The nanobody covered a patch of short strands and adjoining loops on the H/ACA RNA-protein complex protein Gar1 from Caldisphaera, a surface on which hydrophobic side chains lay among charged ones. All structures and binding outcomes described here were computed, and none was measured.

Target sequence, possibly one domain of the protein: MYNKKGEVLLPVPSNKKLELLGKPRNIIFNYILVNIENKGLKLKINSNVYDSKFNLIGKISDIIGNVNKPYAVVKLSKDKINMNDVFFVEVKRYWNRYHKR

Starting nanobody sequence: QVQLQESGGGLVQAGGSLRLSCAASGNIDVRDDMGWYRQAPGKEREFVAAIISDGSTHYADSVKGRFTISRDNAKNTVYLQMNSLKPEDTAVYYCASISDMYWGQGTQVTVSS

Predicted complex (target, then binder):
């Protein structure tokens, strides 16, 4: 599938990308704590979070912990979570010349 | 048009090694987050390895110490070196652009006992 400029249309919007978030730690009610394993990651509240199969599982609700061991708090939108999984978060993509006019 | 093309699969004896390659084209840049997944018969596709934009690597527990993900940015290619292969590693292996949520076509790896 291609857009009007002949570029391949991908499931993620052209100004967004997924980045590694990390492995889940534990679930508390409808929230899941996720180890932040990508040290360069700049998280924003309400960013979409995906499981390893690219299914949406929730949104960033908070960032807690200390600077050496931070955790993302994800408000779940899905009932079943694989605790042996790895999660990814949607972030802004700096547009490269292939995706911009 | 194919954006990710896996190669290097095949039949190997337990304890052996294989190196998988994934050539990316089109809008997929291997400097983004890239990964390898696998799907054994009757099972769901599972995460194997990722290499992220800062160059760090991340692995499923079942493959740590045996598999190594790497990339060659000049060739826009990602690799998976698989050592000490076990029969339970038998699967179709898929390259993925994690950043773009895009899967390759897959390459079969079969490990015989």
């Amino acid at each position: 599938m291609y857009n009007k400029k002949g570029e391949v249309l991908l499931p993620v919007p052209s100004n967004k990308k997924l980045e590694l978030l990390g492995k889940p730690r534990n679930i508390i009610f409808n929230y899941i704590l996720v180890n932040i394993e990508n040290k360069g990651l700049k998280l924003k509240i309400n960013s979409n979070v995906y499981d390893s199969k690219f299914n949406l599982i929730g949104k960033i609700s908070d960032i807690i912990g200390n600077v050496n061991k931070p955790y993302a708090v994800v408000k779940l939108s899905k009932d079943k979570i694989n605790m042996n999984d790895v999660f990814f978060v949607e972030v802004k993509r700096y547009w490269n010349r292939y995706h911009k006019r | 048009q194919v954006q990710l093309q896996e190669s290097g699969g095949g039949l190997v004896q337990a304890g052996g090694s294989l190196r998988l390659s994934c050539a990316a084209s089109g809008n997929i840049d291997v400097r983004d987050d890239m990964g390898w997944y696998r799907q054994a018969p009757g099972k769901e596709r599972e995460f194997v390895a990722a290499i992220i934009s800062d160059g760090s690597t991340h692995y499923a527990d079942s493959v740590k110490g045996r598999f190594t993900i790497s990339r060659d940015n000049a060739k826009n290619t990602v690799y998976l070196q698989m050592n000490s292969l076990k029969p339970e590693d038998t699967a179709v292996y898929y390259c993925a652009s994690i950043s773009d949520m895009y899967w390759g076509q897959g390459t079969q790896v079969t490990v015989s006992s």

Residues are numbered sequentially along each chain, not by an antibody scheme. In the starting model, CDR3 lay against target L10, V12, K17, L18, F54 and F88, and CDR2 against target L20, E37 and N38. CDR1 reached target K17, E19, L20 and R93, while the framework met target K23, S52, K53 and V86, among others. Each variant was built on the current lead, initially the starting nanobody, and compared with it.

Changing S to K at position 99 and D to I at position 100, both in CDR3, was predicted to reduce affinity sharply. Binder S99 had rested against target K17 and hydrogen-bonded to the backbone of L18, while binder D100 had touched target L10 and formed a salt bridge with R93. The variant could not be placed reliably on the target. A lysine beside target K17 may have been repelled, but the two changes could not be separated.

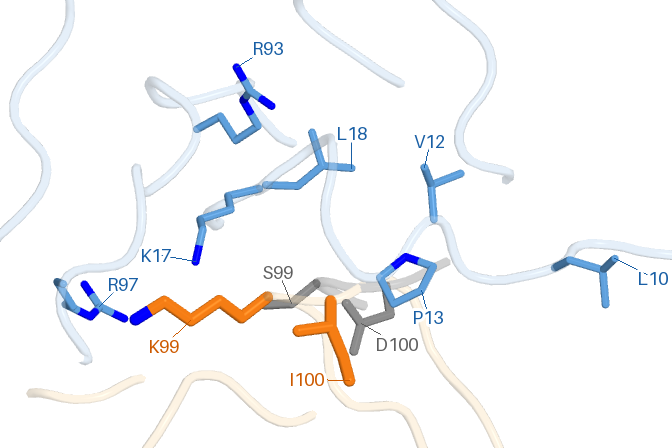
S to K at position 99 and D to I at position 100 near target K17, L18 and R93, with old side chains in gray, new ones in orange and target residues in blue. Each close-up shows one of several predicted models, with close polar atoms joined by dashes; the text goes by what most predictions agree on, which may be fewer bonds.

Following changes of D to Y at position 32 and S to N at position 97, predicted binding was greatly reduced. Binder D32, in CDR1, had formed salt bridges with target K17 and R93, whereas binder S97, in CDR3, had only grazed target F54. No dependable complex emerged. Removing an acid from between basic residues was the likelier cause, although neither change was tested alone.

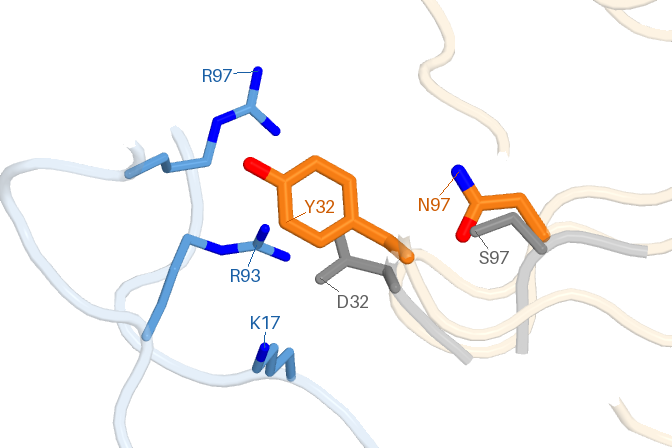
D to Y at position 32 and S to N at position 97, with target K17, R93 and R97.

After changes of H to Y at position 58 and S to M at position 99, the binder was expected to bind far more loosely. Binder H58, in CDR2, had lain against target L20 and E37, and binder S99 against the strand carrying target K17 and L18. Both replacements were larger and could have crowded the interface, but the modelled arrangement was too uncertain to show this.

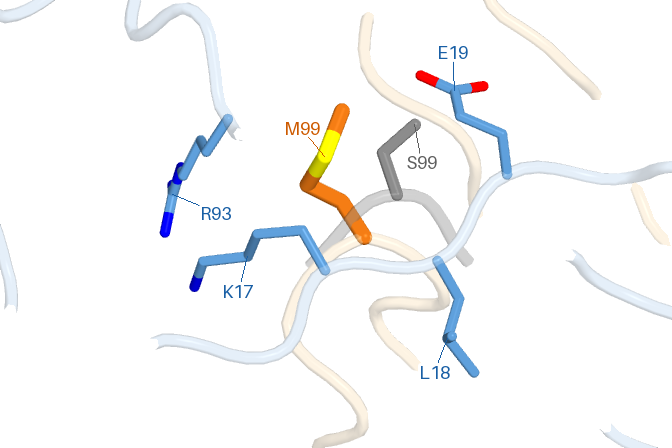
S to M at position 99, with target K17, L18, E19 and R93.

Once the sequence carried S to I at position 53 and S to T at position 99, computed affinity was much lower. Binder S53, in CDR2, had made only glancing contact with target E19, and the variant had no well-defined binding mode. Threonine retains a hydroxyl but branches next to the backbone, which might have disturbed the close pairing of binder residue 99 with target L18. The isoleucine could also have been responsible.

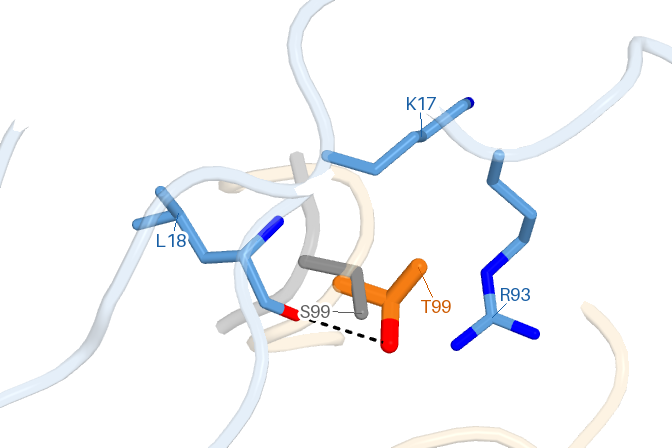
S to T at position 99, with target K17, L18 and R93.

Changing D to Y at position 100 was predicted to reduce affinity. The tyrosine kept the contact with target L10 and both leaned on and hydrogen-bonded to target R93, in place of the salt bridge. Binder S99 also lost its side-chain hydrogen bond to the backbone of target L18. The large ring may have fitted this part of CDR3 poorly despite its new contacts.

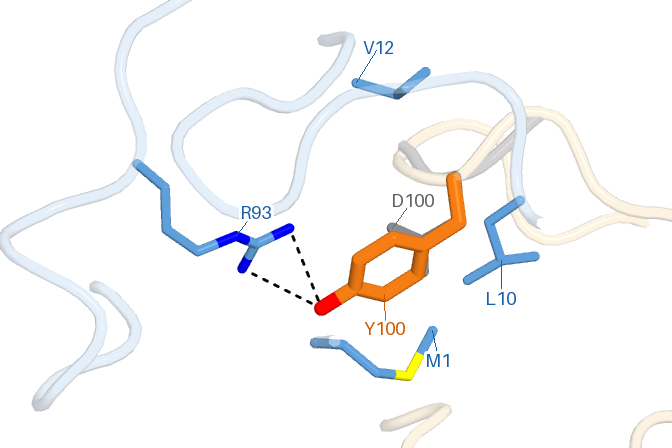
D to Y at position 100, with target L10, V12 and R93.

Following changes of D to Q at position 33 and Y to F at position 102, predicted binding was essentially unaltered. In CDR1, glutamine removed a negative charge from beside target E19 but gave up the aspartate's hydrogen bond to the backbone of target L20. In CDR3, the ring at position 102 moved from target L10 to N3, V8 and L9. The binder shifted on the target, and its S99 side chain lost the bond to target L18. Gains and losses may have cancelled, and the starting nanobody remained the lead.

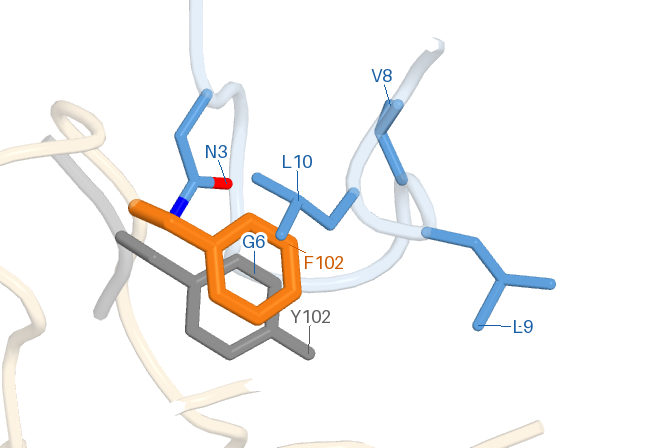
Y to F at position 102, with target N3, V8, L9 and L10.

After a change of H to I at position 58, the binder was expected to bind more tightly. Histidine had contacted target L20 and E37, whereas isoleucine lay against target L20 and K23. An aliphatic side chain plausibly suited the leucine and the hydrocarbon stem of the lysine better than a polar ring did. An unfavorable approach of binder K64 to target K23 also disappeared, as did the contact of binder D100 with target L10. This variant became the current lead.

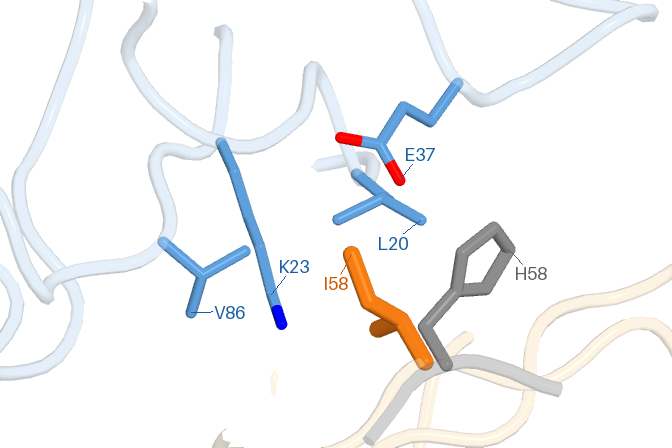
H to I at position 58, with target L20, K23, E37 and V86.

Once D to Y at position 100 was introduced into this lead, computed affinity was lower. Tyrosine again exchanged the salt bridge with target R93 for packing and a hydrogen bond. Binder D32 lost its own salt bridge to that arginine, and the binder S99 side chain released target L18. The result in both backgrounds suggested that a bulky aromatic residue here unsettled its neighbors.

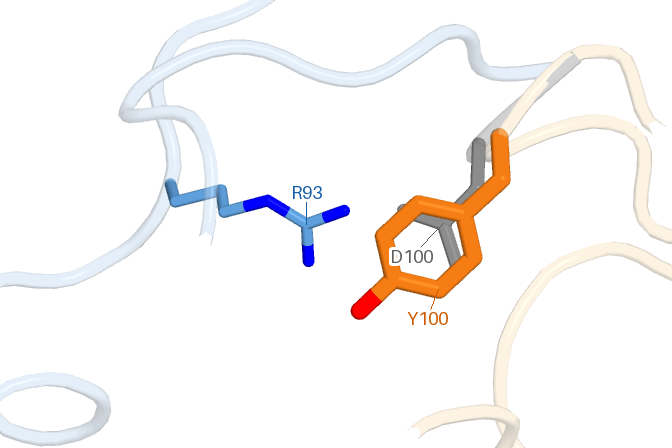
D to Y at position 100, with target R93.

Changing M to Q at position 101, in CDR3, was predicted to preserve affinity. Glutamine lay against target L18 and F54, as methionine had. Its similar length and flexibility apparently allowed it to occupy the same space despite its polar tip. The lead kept methionine.

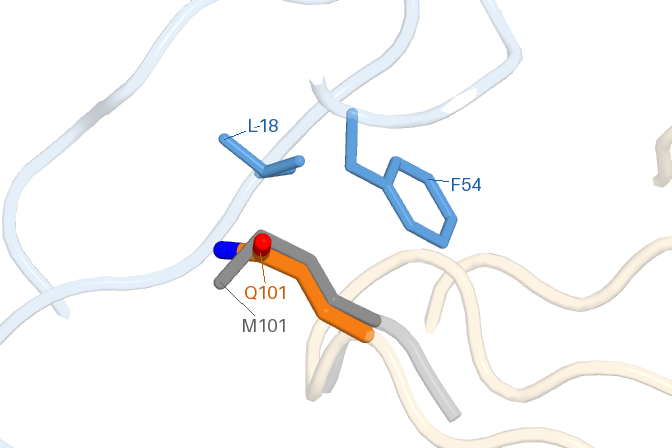
M to Q at position 101, with target L18 and F54.

Following a change of D to Y at position 33, predicted binding was severely reduced. The aspartate had hydrogen-bonded to the backbone of target L20, and with tyrosine no credible complex was obtained. Because the glutamine variant had lost that bond without an overall penalty, the bulk of the ring against the target strand was the more likely problem.

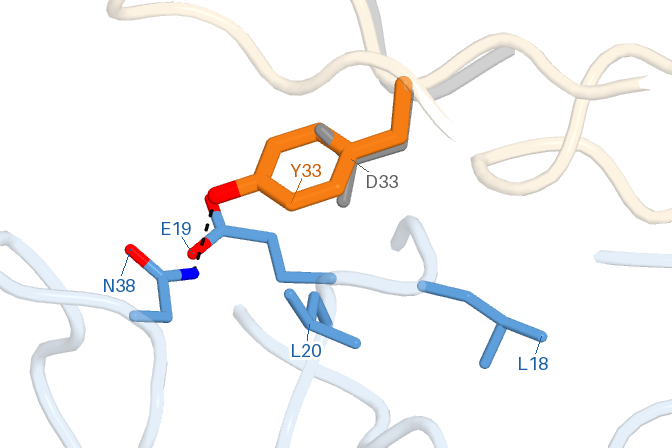
D to Y at position 33, with target L18, E19, L20 and N38.

After a change of Y to W at position 102, the binder was expected to bind about as before. Tyrosine had touched target V8, while tryptophan reached M1, Y2 and N3 at the target's N terminus. Binder R31 also came near the like-charged target R101. Position 102 appeared to be a peripheral site that accepted different aromatic rings without benefit, and tyrosine was retained.

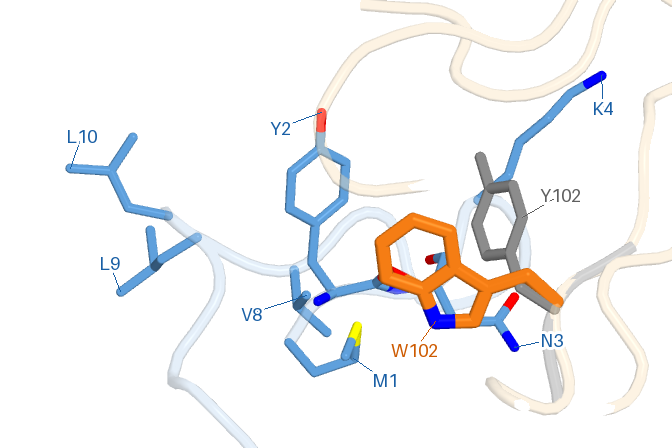
Y to W at position 102, with target M1, Y2, N3 and V8.

Once the sequence carried I to V at position 52, in CDR2, computed affinity was lower. Isoleucine had spanned target L20 and N38, whereas the shorter valine reached only L20. Valine thus gave up some packing with no evident gain elsewhere, although this did not establish that the position needed a large side chain.

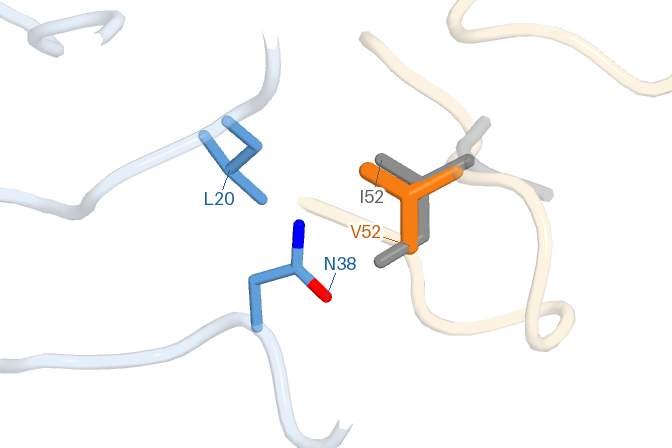
I to V at position 52, with target L20 and N38.

Changing D to G at position 32 together with I to A at position 52 was predicted to reduce affinity markedly. Glycine made no persistent contact in place of the salt bridges to target K17 and R93, and alanine kept target L20 but lost N38. The binder moved, bringing its D33 near the like-charged target E19 and its I58 onto target V86. Loss of the charge pairing was a plausible cause, though the changes were not separated.

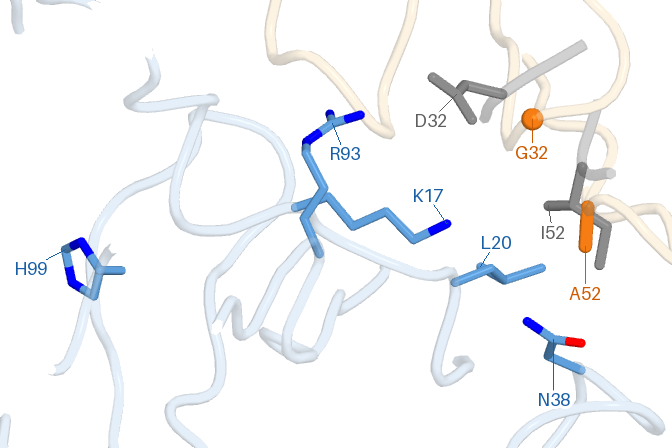
I to A at position 52 and D to G at position 32, with target K17, L20, N38 and R93.

Following changes of R to K at position 31 and I to V at position 52, predicted binding was reduced. In CDR1, arginine had only brushed target R101, and lysine found no stable partner. Valine again lost target N38, and the binder shifted so that its I58 met target V86. The outcome resembled that of valine alone, suggesting that position 31 mattered little.

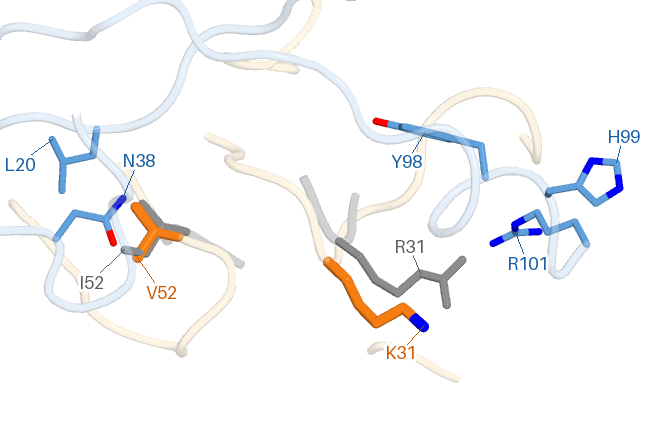
I to V at position 52 and R to K at position 31, with target L20, N38 and R101.

After changes of I to A at position 52 and D to I at position 100, the binder was expected to bind more tightly. Alanine touched target L20 but not N38, and isoleucine only skimmed target V12 and R93, with no salt bridge. Binder F47 gained contact with target F88, binder D33 settled against target E19 despite their like charges, and the binder S99 side chain lost its bond to target L18. These contacts did not readily explain the gain, and neither change could be credited alone. The aspartate at position 100 and the packing of position 52 on target N38 were evidently dispensable in this combination. The variant became the current lead.

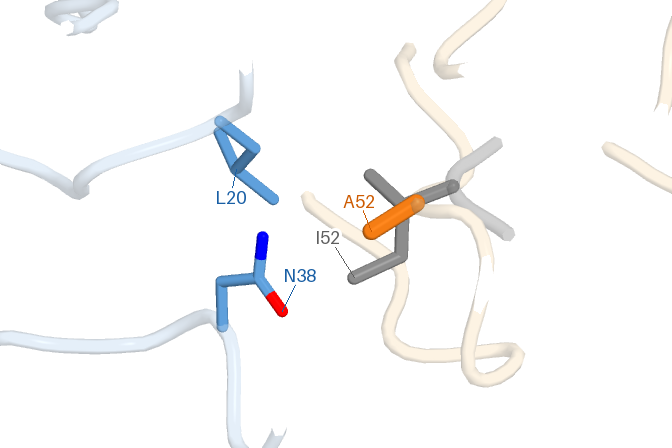
I to A at position 52, with target L20 and N38.

Once the sequence carried A to W at position 52 and S to W at position 99, computed affinity was far lower. Binder A52 had sat against target L20, and binder S99 had touched target K17 while pairing backbone to backbone with L18. The variant could not be docked with confidence. Either tryptophan may have been too large for a site so close to the target strand.

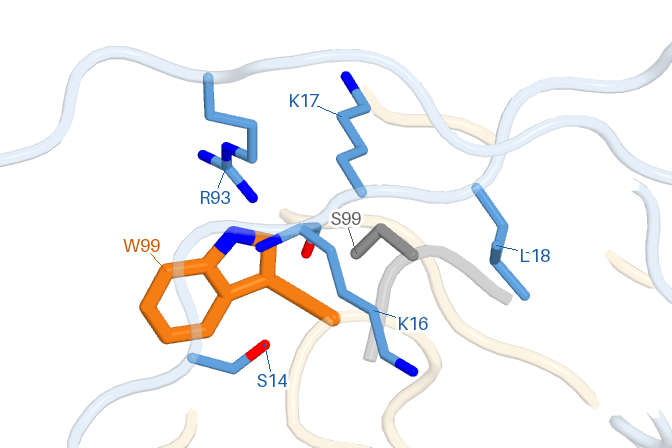
S to W at position 99, with target K16, K17, L18 and R93.

Changing M to L at position 101 was predicted to reduce affinity greatly. In this lead, methionine contacted target P11, V12, L18, Y50 and F54. Leucine kept V12, L18 and F54 and added V8 but lost P11 and Y50, while binder Y37 gained contact with target F54. These differences seemed modest for so large an effect. Given the earlier tolerance of glutamine, the site may have needed a long, flexible side chain more than a merely hydrophobic one.

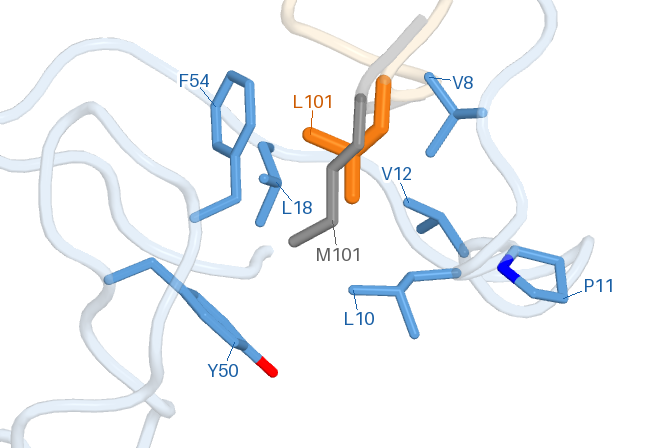
M to L at position 101, with target P11, V12, L18, Y50 and F54.

Following changes of D to A at position 33 and D to S at position 54, predicted binding was enhanced. Alanine stayed against target E19 without the charge repulsion, although the hydrogen bond to the L20 backbone was lost. In CDR2, serine hydrogen-bonded to target N38, where aspartate had bonded to the backbone of target G40. Binder S53 gained hydrogen bonds to target E19, and binder S56 came to rest on target N38. Removing the acids may have let CDR2 settle more closely, but their separate contributions were unknown. This variant became the current lead.

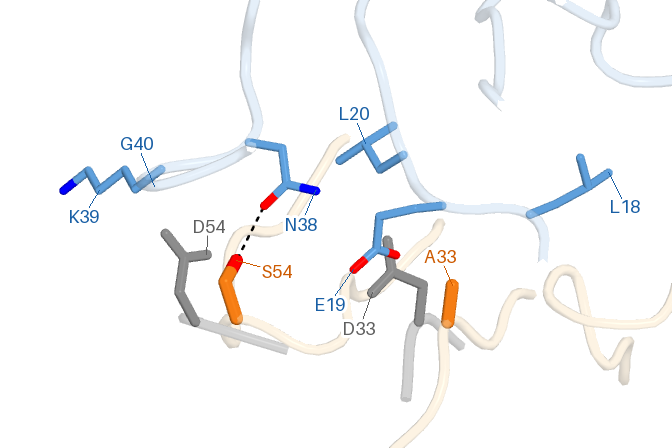
D to A at position 33 and D to S at position 54, with target E19, L20, N38 and G40.

After changes of A to R at position 33 and I to L at position 100, the binder was expected to bind much more loosely. Binder A33 had lain against target E19, and binder I100 had lightly touched target P11 and R93. No trustworthy complex was found. Arginine might have paired with E19 but, like tyrosine, may have been too large for the site, although an effect of the leucine was not excluded.

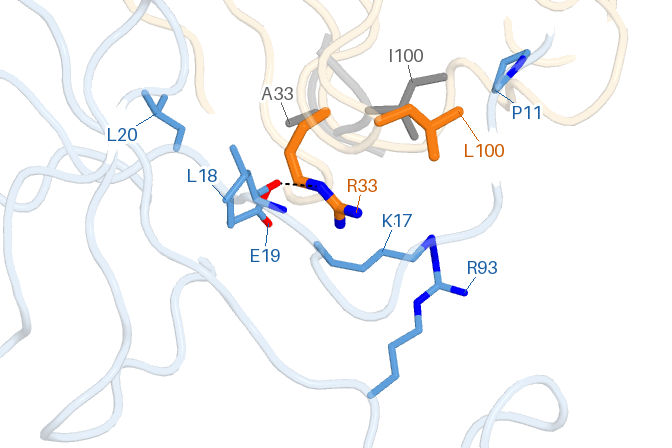
A to R at position 33 and I to L at position 100, with target E19, L20, P11 and R93.

The best design overall carried D to A at position 33, I to A at position 52, D to S at position 54, H to I at position 58 and D to I at position 100. Its interface was modelled with confidence, and it was predicted to bind far more tightly than the starting nanobody.

Final nanobody sequence: QVQLQESGGGLVQAGGSLRLSCAASGNIDVRDAMGWYRQAPGKEREFVAAIASSGSTIYADSVKGRFTISRDNAKNTVYLQMNSLKPEDTAVYYCASISIMYWGQGTQVTVSS

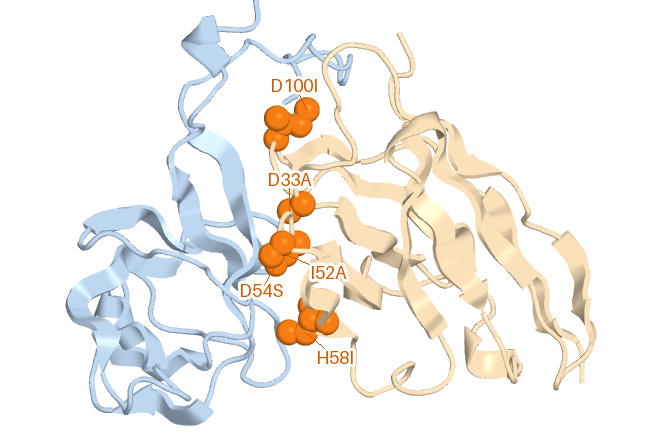
The whole final complex, with the target in pale blue, the binder in pale orange and the side chains that differ from the start as orange spheres.

Overall, the predictions favored a close fit along the target strand from K17 to L20. This involved an acid at binder position 32 facing target K17 and R93, and serine at 99 pairing with the backbone of target L18, although neither position was changed alone. They also favored isoleucine at 58 against target L20 and K23, and a long, flexible side chain at 101 against target L18 and F54. Alanines at 33 and 52, serine at 54 and isoleucine at 100 were favored as parts of paired changes, with the CDR2 serines supplying hydrogen bonds to target E19, N38 and K39. The remaining interface was never varied: binder Y37, F47, I98 and W103 covered target S52, F54, V86 and F88, and binder E44 and D61 formed salt bridges with target K53 and K23. The predictions argued against bulky residues at 33, valine at 52, tyrosine at 100 and leucine at 101, and against every variant that removed the acid at 32 or enlarged the serine at 99.